Mutating an antibody Fv against a DUF3088 family protein

The target was a DUF3088 family protein from Bacteroidota: MALKATIHKDRLFLLNPNFKDERLGAESQFYFCPFNAMLEGVLHYYPELKDKLDITYVDFPRPRKPIIHFLGEENQGTPVLVLPSGQEHSTQLPVQQYRENRFIHGSEGIAAYLAEKYGIALIHP

The starting Fv, numbered sequentially along each chain: VH: QVQLQQSGAELVKPGASVKISCKASGVINNQSFMNWVKQRPGKGLEWIGQILEYFGTTNYNGKFKGKATLTADKSSSTAYMQLSSLSSEDSAVYFCARTNGNLYSYVMVYWGQGTSVTVSS VL: DIQMTQTTSSLSASLGDRVTISCRASQDIKNYLNWYQQKPDGTVKLLIYYAKYLHSGVPSRFSGSGSGTDYSLTISNLEQEDIATYFCQQDFGLTYTFGGGTKLEIK

Backbone model:
């Protein structure tokens, strides 16, 4: 019987930059994801968040096993934040659920959650 | 978890333009693409293009460049497709189809009900 | 553009049958292949993504297989509600393309 990991801090999954995308050809250039870069910028502006979050980096290709562990195969996209058990949040946040785990996909929703919980500035509309 | 509601059927004259809409509701994120797909009677599905609504960036099927223009209004979660210089070949049902940002980025997970466009002389 | 071919445009089968629908790409698409169902009323839904993964809420009698240029959708234990047209679609290239569709009818 494998024990399920209980998370006590918000867990943020980010994508490593400088990846190749096989859809763009075998000699494709290196890329970065702009949505992951937005959250890297947030972490740069508010470095105190790094002590408050469990941050895990994944590589571009699937399977992204660290994410699958919490969210299953359909929810491997980044950036994604997995909430701790029992975490309260406003109903306006785009929180989704997979089994016992609640999560937010996407840089805007994650930034809104971080502002609500940790008091950083809001993303400018 | 996402629902797509398209605007109603259009009856238009040749040479005119039409603009159809697709409103998304539910749990939406800024990494979703809205796609548009054409289906003529008795024919299969043709991908027209996609828009990444957050940045307004588009990618078109070359067959539809100059015919279709994709735009979006982030504040209302609504995407638009304008078809110009209409001819009988443009008579079709048009679907919007949205990625959810969680899957392999480009999979069209959510589909609208379709909008019928009829071009009659 | 990458061409997607479904050589069987129409297929008749009996309830309970196992049905396989084929799809061929004009080049290796690295499993970036999706299957869609269009019901007679025109509604479209995703069945299979990345060649073999079943979309949430889709009955387990649907399965996908293949690699490279050759892909298949299998429906086991065919049911009345499976009357539909089935499309493959590749999202490997910059221009997405669909197969011509396979209309499935129940004898």
């Amino acid at each position: 019987m494998a024990l399920k990991a209980t998370i006590h801090k918000d867990r943020l999954f980010l994508l490593n930059p400088n990846f190749k995308d096989e859809r763009l050809g075998a000699e494709s250039q290196f890329y970065f994801c702009p949505f992951n870069a937005m959250l890297e910028g947030v972490l740069h502006y508010y470095p105190e968040l790094k002590d408050k979050l469990d941050i895990t980096y994944v590589d571009f290709p699937r399977p992204r096993k660290p994410i699958i562990h919490f969210l299953g195969e359909e929810n491997q996209g980044t950036p994604v934040l997995v909430l701790p058990s029992g975490q309260e949040h406003s109903t306006q946040l785009p929180v989704q659920q997979y089994r016992e785990n609640r999560f937010i996909h996407g840089s805007e929703g994650i930034a809104a959650y971080l502002a609500e919980k940790y008091g950083i500035a809001l993303i400018h509309p | 978890q996402v629902q797509l509601q398209q605007s109603g059927a259009e009856l238009v004259k040749p040479g005119a333009s039409v603009k159809i809409s697709c409103k998304a509701s539910g749990v939406i994120n800024n990494q979703s693409f809205m796609n548009w797909v054409k289906q003529r009677p008795g024919k299969g599905l043709e991908w027209i293009g996609q828009i990444l609504e957050y940045f307004g960036t588009t990618n078109y099927n070359g067959k539809f460049k100059g015919k279709a223009t994709l735009t979006a209004d982030k504040s209302s979660s609504t995407a638009y497709m304008q078809l110009s210089s209409l001819s009988s070949e443009d008579s079709a049902v048009y679907f919007c189809a949205r990625t959810n940002g969680n899957l392999y980025s480009y999979v069209m997970v959510y589909w609208g009900q379709g909008t019928s466009v009829t071009v009659s002389s | 553009d990458i061409q997607m071919t479904q050589t069987t445009s129409s297929l008749s089968a009996s309830l309970g049958d196992r049905v396989t629908i084929s799809c061929r790409a004009s080049q290796d698409i690295k499993n970036y292949l999706n299957w869609y169902q269009q019901k007679p009323d025109g509604t479209v839904k995703l069945l299979i993504y990345y060649a073999k993964y079943l979309h949430s809420g889709v009955p387990s009698r649907f399965s996908g297989s293949g690699s490279g240029t050759d892909y298949s959708l299998t429906i086991s234990n065919l049911e009345q509600e499976d009357i539909a047209t089935y499309f493959c679609q590749q999202d490997f290239g910059l221009t997405y393309t669909f197969g011509g569709g396979t209309k499935l009818e129940i004898k």

Nothing was tested at the bench, so all structures and effects on binding are model predictions.

1. Heavy Y104R replaced a CDR-H3 tyrosine that packed against the target's Arg62. The predicted effect on binding was unfavorable, and the starting design remained the reference. Arg104 still reached Arg62, but put one positive charge beside another, which probably outweighed small gains elsewhere.

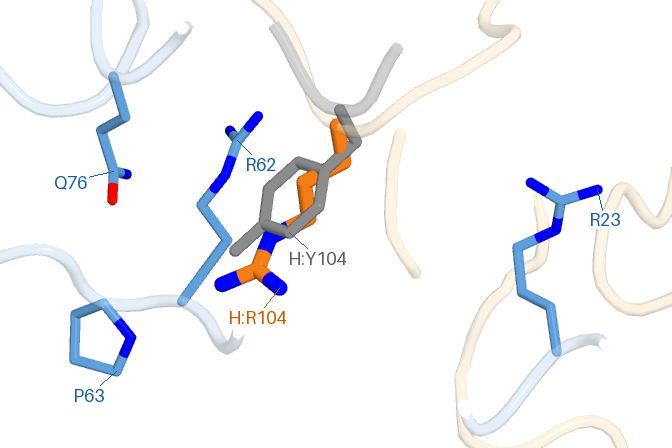
Heavy Y104R near target Arg62 and Gln76, with the old side chain gray, the new one orange and target residues blue. Only one of the repeated predictions is pictured each time, with dashes for its possible hydrogen bonds; the text follows the consensus of the predictions, so the two can differ.

2. This candidate combined heavy Q31F, heavy L103D and light D91V. Gln31 lay against target Phe35 and Gly106 and hydrogen-bonded to the Thr78 and Ser107 backbone. Leu103 had no stable contact, while the Asp91 backbone bonded to target Arg23. The variant was predicted to lose much of its affinity. It could not be placed reliably, so the cause is uncertain, though phenylalanine cannot make glutamine's side-chain hydrogen bonds.

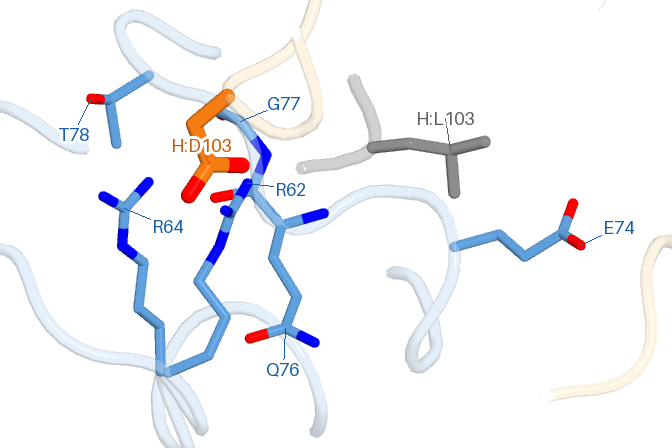
Heavy L103D, overlaid on the reference pose, near target Arg62, Arg64 and Gln76.

3. Heavy Q31M and Y104W came with light Y32H. Besides Gln31 and Tyr104, this changed a CDR-L1 tyrosine that hydrogen-bonded to target Glu22 and rested on Glu22 and Arg23. Modelled binding strength shrank sharply, with no trustworthy pose. Methionine also lacks the glutamine amide, but any of the mutations could have been responsible.

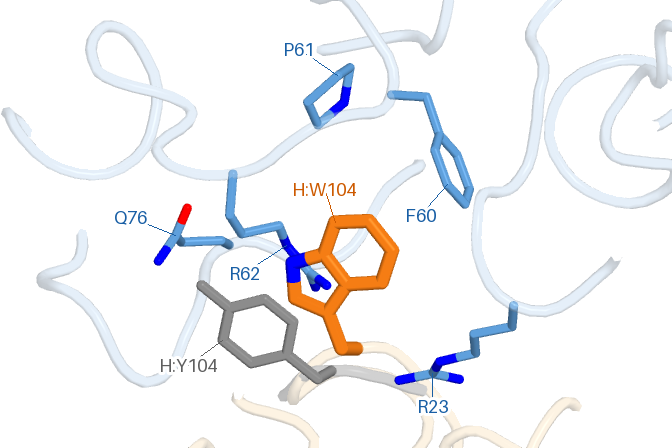
Heavy Y104W, overlaid on the reference pose, near target Phe60, Pro61 and Arg62.

4. Heavy Q31F and L103D were paired with light F92Y, at a CDR-L3 ring lying against target Glu22 and Arg23. Relative to the reference, predicted binding deteriorated greatly, and the pose was again unresolved. Suspicion fell on the heavy mutations shared with candidate 2.

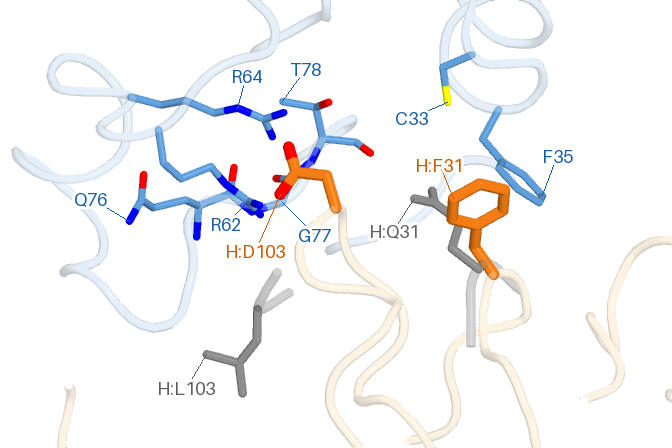
Heavy L103D and Q31F, overlaid on the reference pose, near target Phe35, Arg62 and Thr78.

5. Light L54P and H55E altered CDR-L2, where Leu54 grazed target Glu74 and His55 both packed and hydrogen-bonded with it. The computed effect was strongly unfavorable. Neither new residue held a contact, and light Tyr32 lost its bond to Glu22. Charge repulsion from Glu74, a loop distorted by proline, or both could explain it.

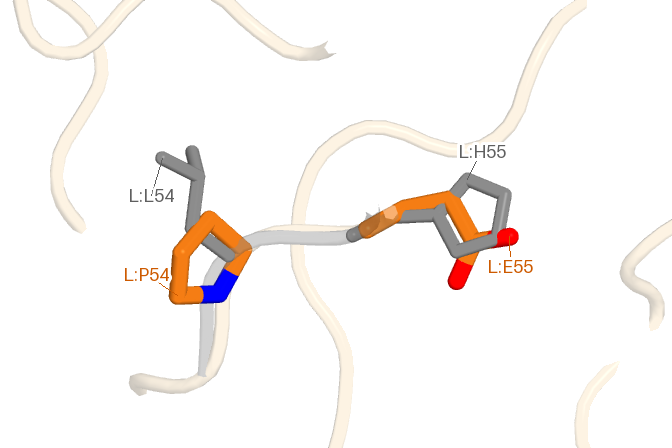
Light H55E and L54P, with the old binder overlaid on the new pose and no target residue close enough to draw.

6. Heavy Q31F and L103D were combined with light F92H, putting histidine in place of the ring against Glu22 and Arg23. A large loss of affinity was predicted, without a dependable pose. The heavy pair had now fared badly with three different light mutations, implicating it without separating its members.

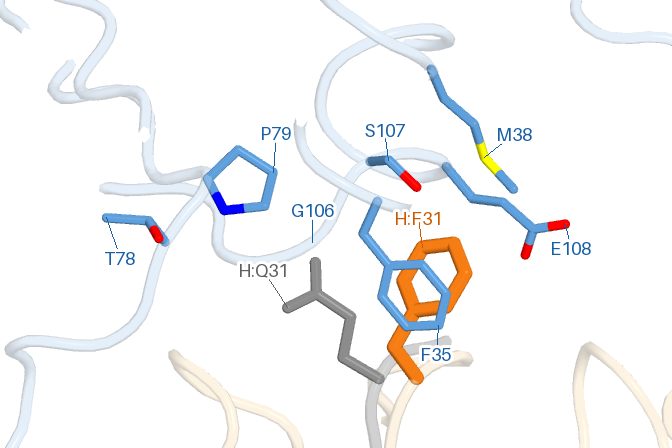
Heavy Q31F, overlaid on the reference pose, near target Phe35, Gly106 and Ser107.

7. Heavy Q31E alone changed the CDR-H1 glutamine bonded to the Thr78 and Ser107 backbone. Predicted binding grew stronger, and this became the reference. Glu31 kept the packing on Phe35 and Gly106, gave up Thr78, and hydrogen-bonded to the Ser107 side chain and the backbone of Ser107 and Glu108. Those residues begin a helix, where exposed backbone NH groups probably suited a carboxylate. Neighboring heavy Asn30 switched its bond from Ser107 to Glu108.

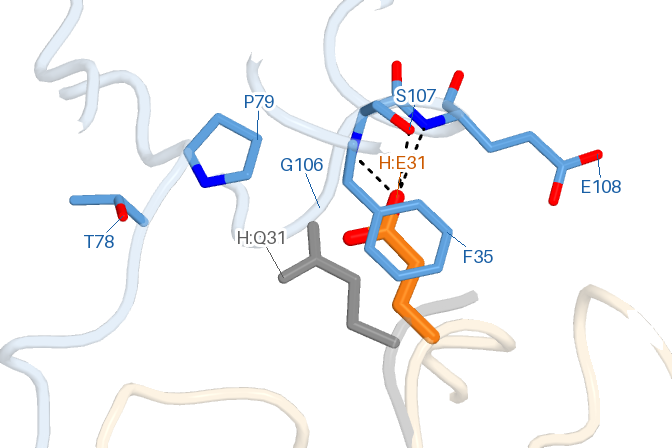
Heavy Q31E beside target Phe35, Gly106, Ser107 and Glu108.

8. Heavy F55I replaced a CDR-H2 ring that covered target Pro34 and Phe35. Modelled binding deteriorated relative to the reference. Isoleucine retained Phe35 but missed Pro34, suggesting that this hydrophobic patch needed a broader side chain.

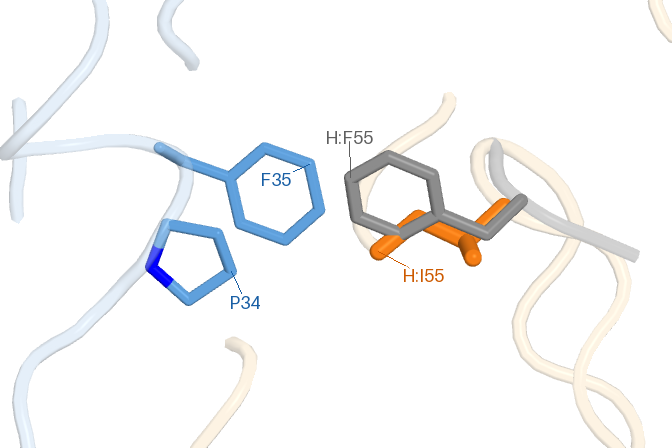
Heavy F55I beside target Pro34 and Phe35.

9. Light D91E and F92Y changed Asp91, now only brushing Arg23, and Phe92, which lay against Glu22 and Arg23. The prediction was neutral, and neither was kept. Tyr92 packed as phenylalanine had and the Glu91 backbone bonded to Arg23, while heavy Asn29 and Asn30 lost hydrogen bonds. These conservative swaps apparently added little.

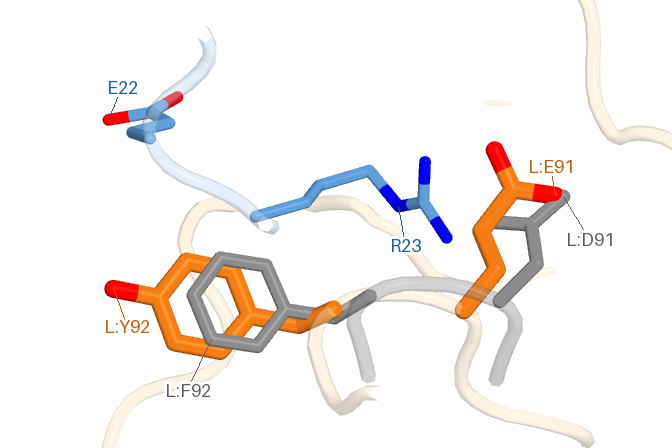
Light F92Y and D91E beside target Glu22 and Arg23.

10. Heavy N102L joined light H55K and F92Y. Asn102 only skimmed the target's Glu74 to Gly77 loop, Arg62 and His105; His55 bonded to Glu74, and Phe92 lay on Glu22 and Arg23. The variant was expected to keep about the same affinity, so the reference stood. Leu102 packed against Asn75, Gly77 and His105 and made backbone bonds with Gln76 and Gly77. Lys55 formed a salt bridge with Glu74, and Tyr92 kept its packing. Heavy Asn30 lost its bond to Glu108, but the contacts did not clearly explain the lack of gain.

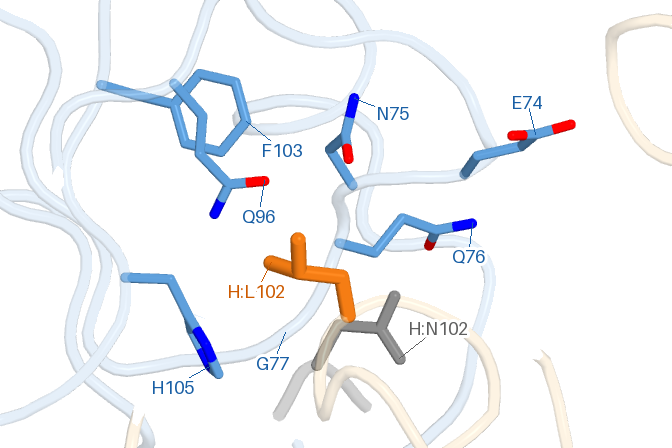
Heavy N102L near target Asn75, Gln76, Gly77 and His105.

11. Heavy N102Y and light F92W enlarged the loosely engaged Asn102 and the ring on Glu22 and Arg23. Computed binding strength grew, and both entered the reference. Tyr102 reached a different surface, Cys33, Pro34 and Phe35, while Trp92 retained the old partners. Heavy Tyr104 also picked up Arg64 and Gln76. Added aromatic packing may have helped, though neither mutation was tested alone.

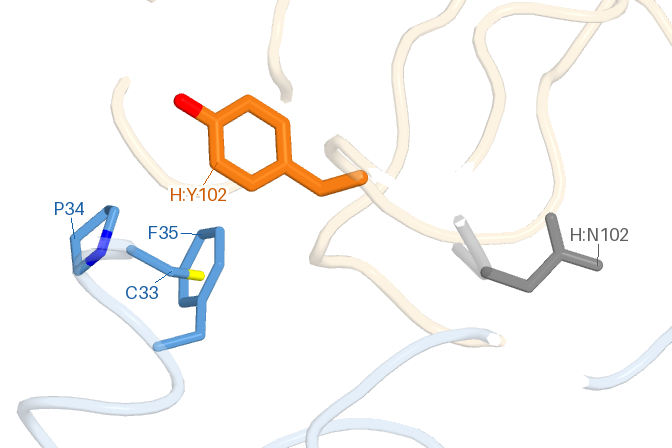
Heavy N102Y near target Cys33, Pro34 and Phe35, with the old binder overlaid on the new pose.

12. Heavy I28V shortened a CDR-H1 residue at the fringe of target Pro94. Predicted binding was essentially unchanged, and the reference kept isoleucine. Valine was equally peripheral, so the missing methyl group probably mattered little.

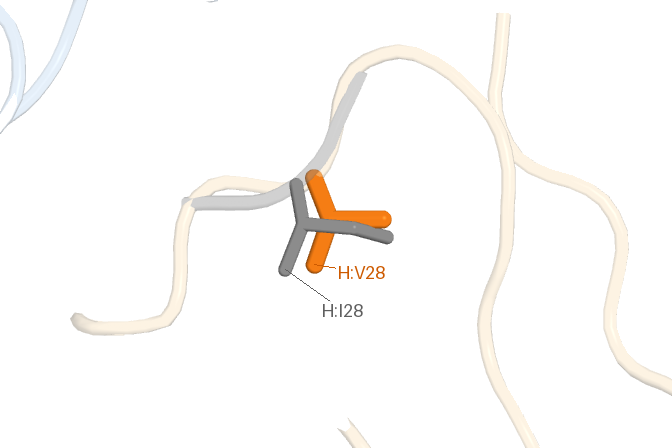
Heavy I28V, with no target residue close enough to draw.

13. Heavy Y102L and V107I came with light Y53N. Tyr102 lay on Cys33, Pro34 and Phe35, Val107 had no lasting contact, and Tyr53 grazed target Glu73. The predicted effect was favorable, and all three were carried forward. Leu102 packed against Asn75, Phe103 and His105, with backbone bonds to Gln76 and Gly77. Heavy Leu103 left Cys33 for Glu74 and a backbone bond to Arg62, while Ile107 and Asn53 had no steady partners. A better-seated CDR-H3 is plausible, but leucine had brought no net gain in candidate 10, so its benefit may depend on the other mutations.

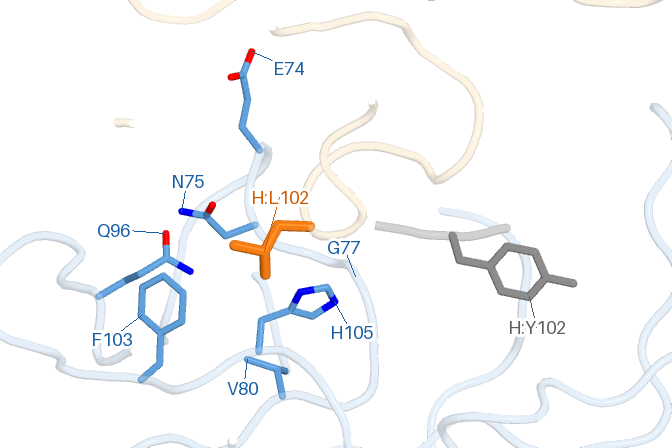
Heavy Y102L near target Asn75, Phe103 and His105, with the old binder overlaid on the new pose.

14. This candidate carried heavy N30H, heavy L103W and light W92Y. Asn30 was by now marginal at Glu108, Leu103 engaged Arg62 and Glu74, and Trp92 covered Glu22 and Arg23. Affinity was predicted to fall steeply. His30 stayed marginal and Tyr92 kept only Glu22. Trp103 spread over Arg62, Arg64, Gln76 and Gly77, while Leu102 lost its Asn75 packing and Gln76 bond. The bulky indole may have unseated the loop, though it was not tested separately.

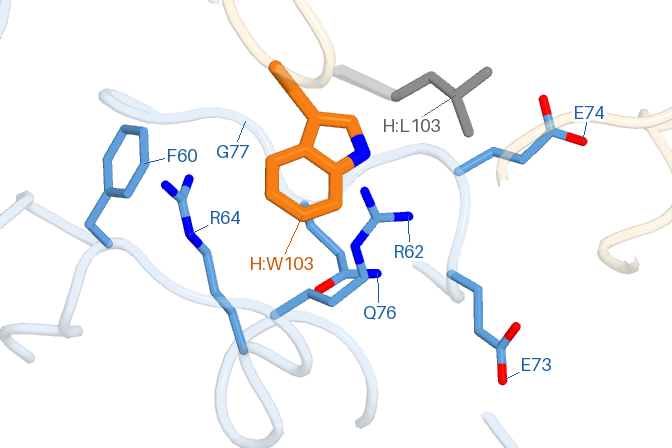
Heavy L103W near target Arg62, Arg64 and Gln76, with the old binder overlaid on the new pose.

15. Heavy Y54Q and L102K were made with light L54Y. Heavy Tyr54 packed on Phe35, Met38 and Glu108, Leu102 sat among Asn75, Phe103 and His105, and light Leu54 grazed Glu74. Modelled binding strength shrank greatly, and no credible pose emerged. Making two hydrophobic contact residues polar was a likely cause, but the blame could not be divided.

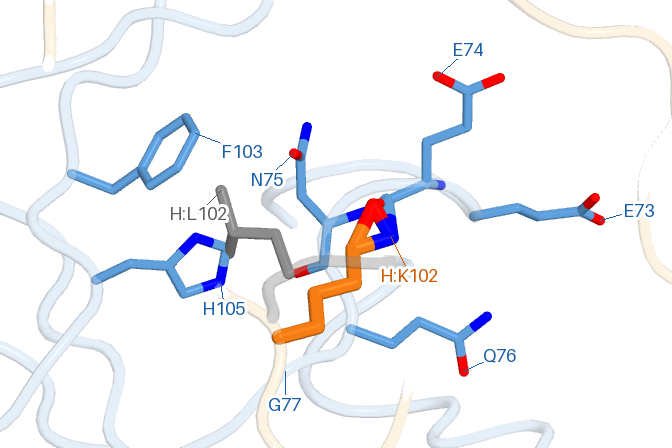
Heavy L102K near target Asn75, Phe103 and His105.

16. Heavy E31G and G101T were combined with light Y96W. Glu31 hydrogen-bonded to Ser107, Gly101 skirted Gly77 and His105, and Tyr96 bonded to Arg23. Predicted binding deteriorated relative to the reference. Thr101 gained a bond to His105 and heavy Asn30 took up Ser107, but Gly31 and Trp96 made only glancing contact. Losing the carboxylate and the tyrosine hydroxyl probably cost more than was recovered.

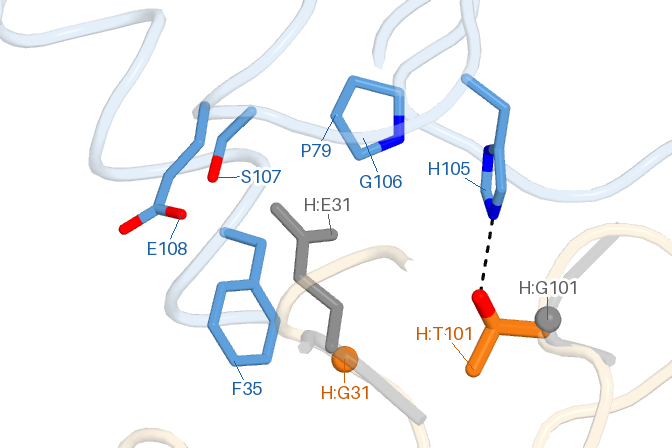
Heavy E31G and G101T near target Phe35, His105 and Ser107.

The best design was candidate 13, carrying heavy Q31E, N102L and V107I with light Y53N and F92W. It was predicted to bind far better than the start, with a confidently modelled interface: VH: QVQLQQSGAELVKPGASVKISCKASGVINNESFMNWVKQRPGKGLEWIGQILEYFGTTNYNGKFKGKATLTADKSSSTAYMQLSSLSSEDSAVYFCARTNGLLYSYIMVYWGQGTSVTVSS VL: DIQMTQTTSSLSASLGDRVTISCRASQDIKNYLNWYQQKPDGTVKLLIYYAKNLHSGVPSRFSGSGSGTDYSLTISNLEQEDIATYFCQQDWGLTYTFGGGTKLEIK

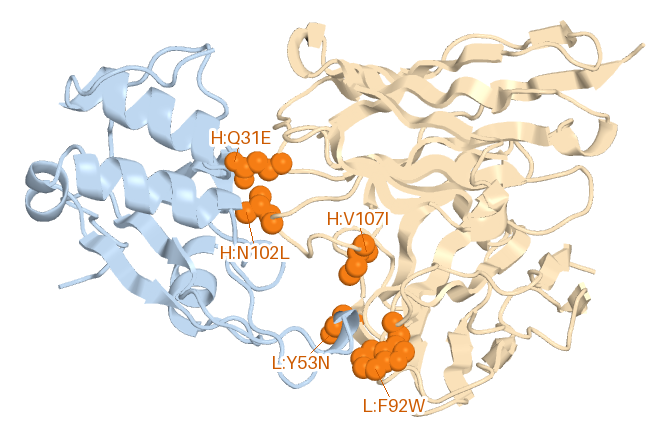
The final complex, with the target pale blue, the binder pale orange and side chains that differ from the start as orange spheres.

For this target, the predictions favored a hydrogen-bond acceptor at heavy 31, with glutamate facing the helix start at Ser107 as the only gain traced to a single mutation. They favored aromatics at heavy 54 and 55 over the Pro34, Phe35 and Met38 patch. In CDR-H3, the preferred arrangement had leucines at 102 and 103 along the target's Glu74 to Gly77 loop, and tyrosine at 104 against Arg62. On the light chain, Tyr32, an aromatic at 92 and Tyr96 engaged the Glu22 and Arg23 site, while a hydrogen-bond donor at 55 suited Glu74.

The predictions argued most directly against arginine at heavy 104 and isoleucine at heavy 55. On evidence from combined mutations only, they also discouraged hydrophobic residues or glycine at heavy 31, glutamine at heavy 54, lysine at heavy 102, aspartate or tryptophan at heavy 103, and proline or negative charge in CDR-L2 beside Glu74.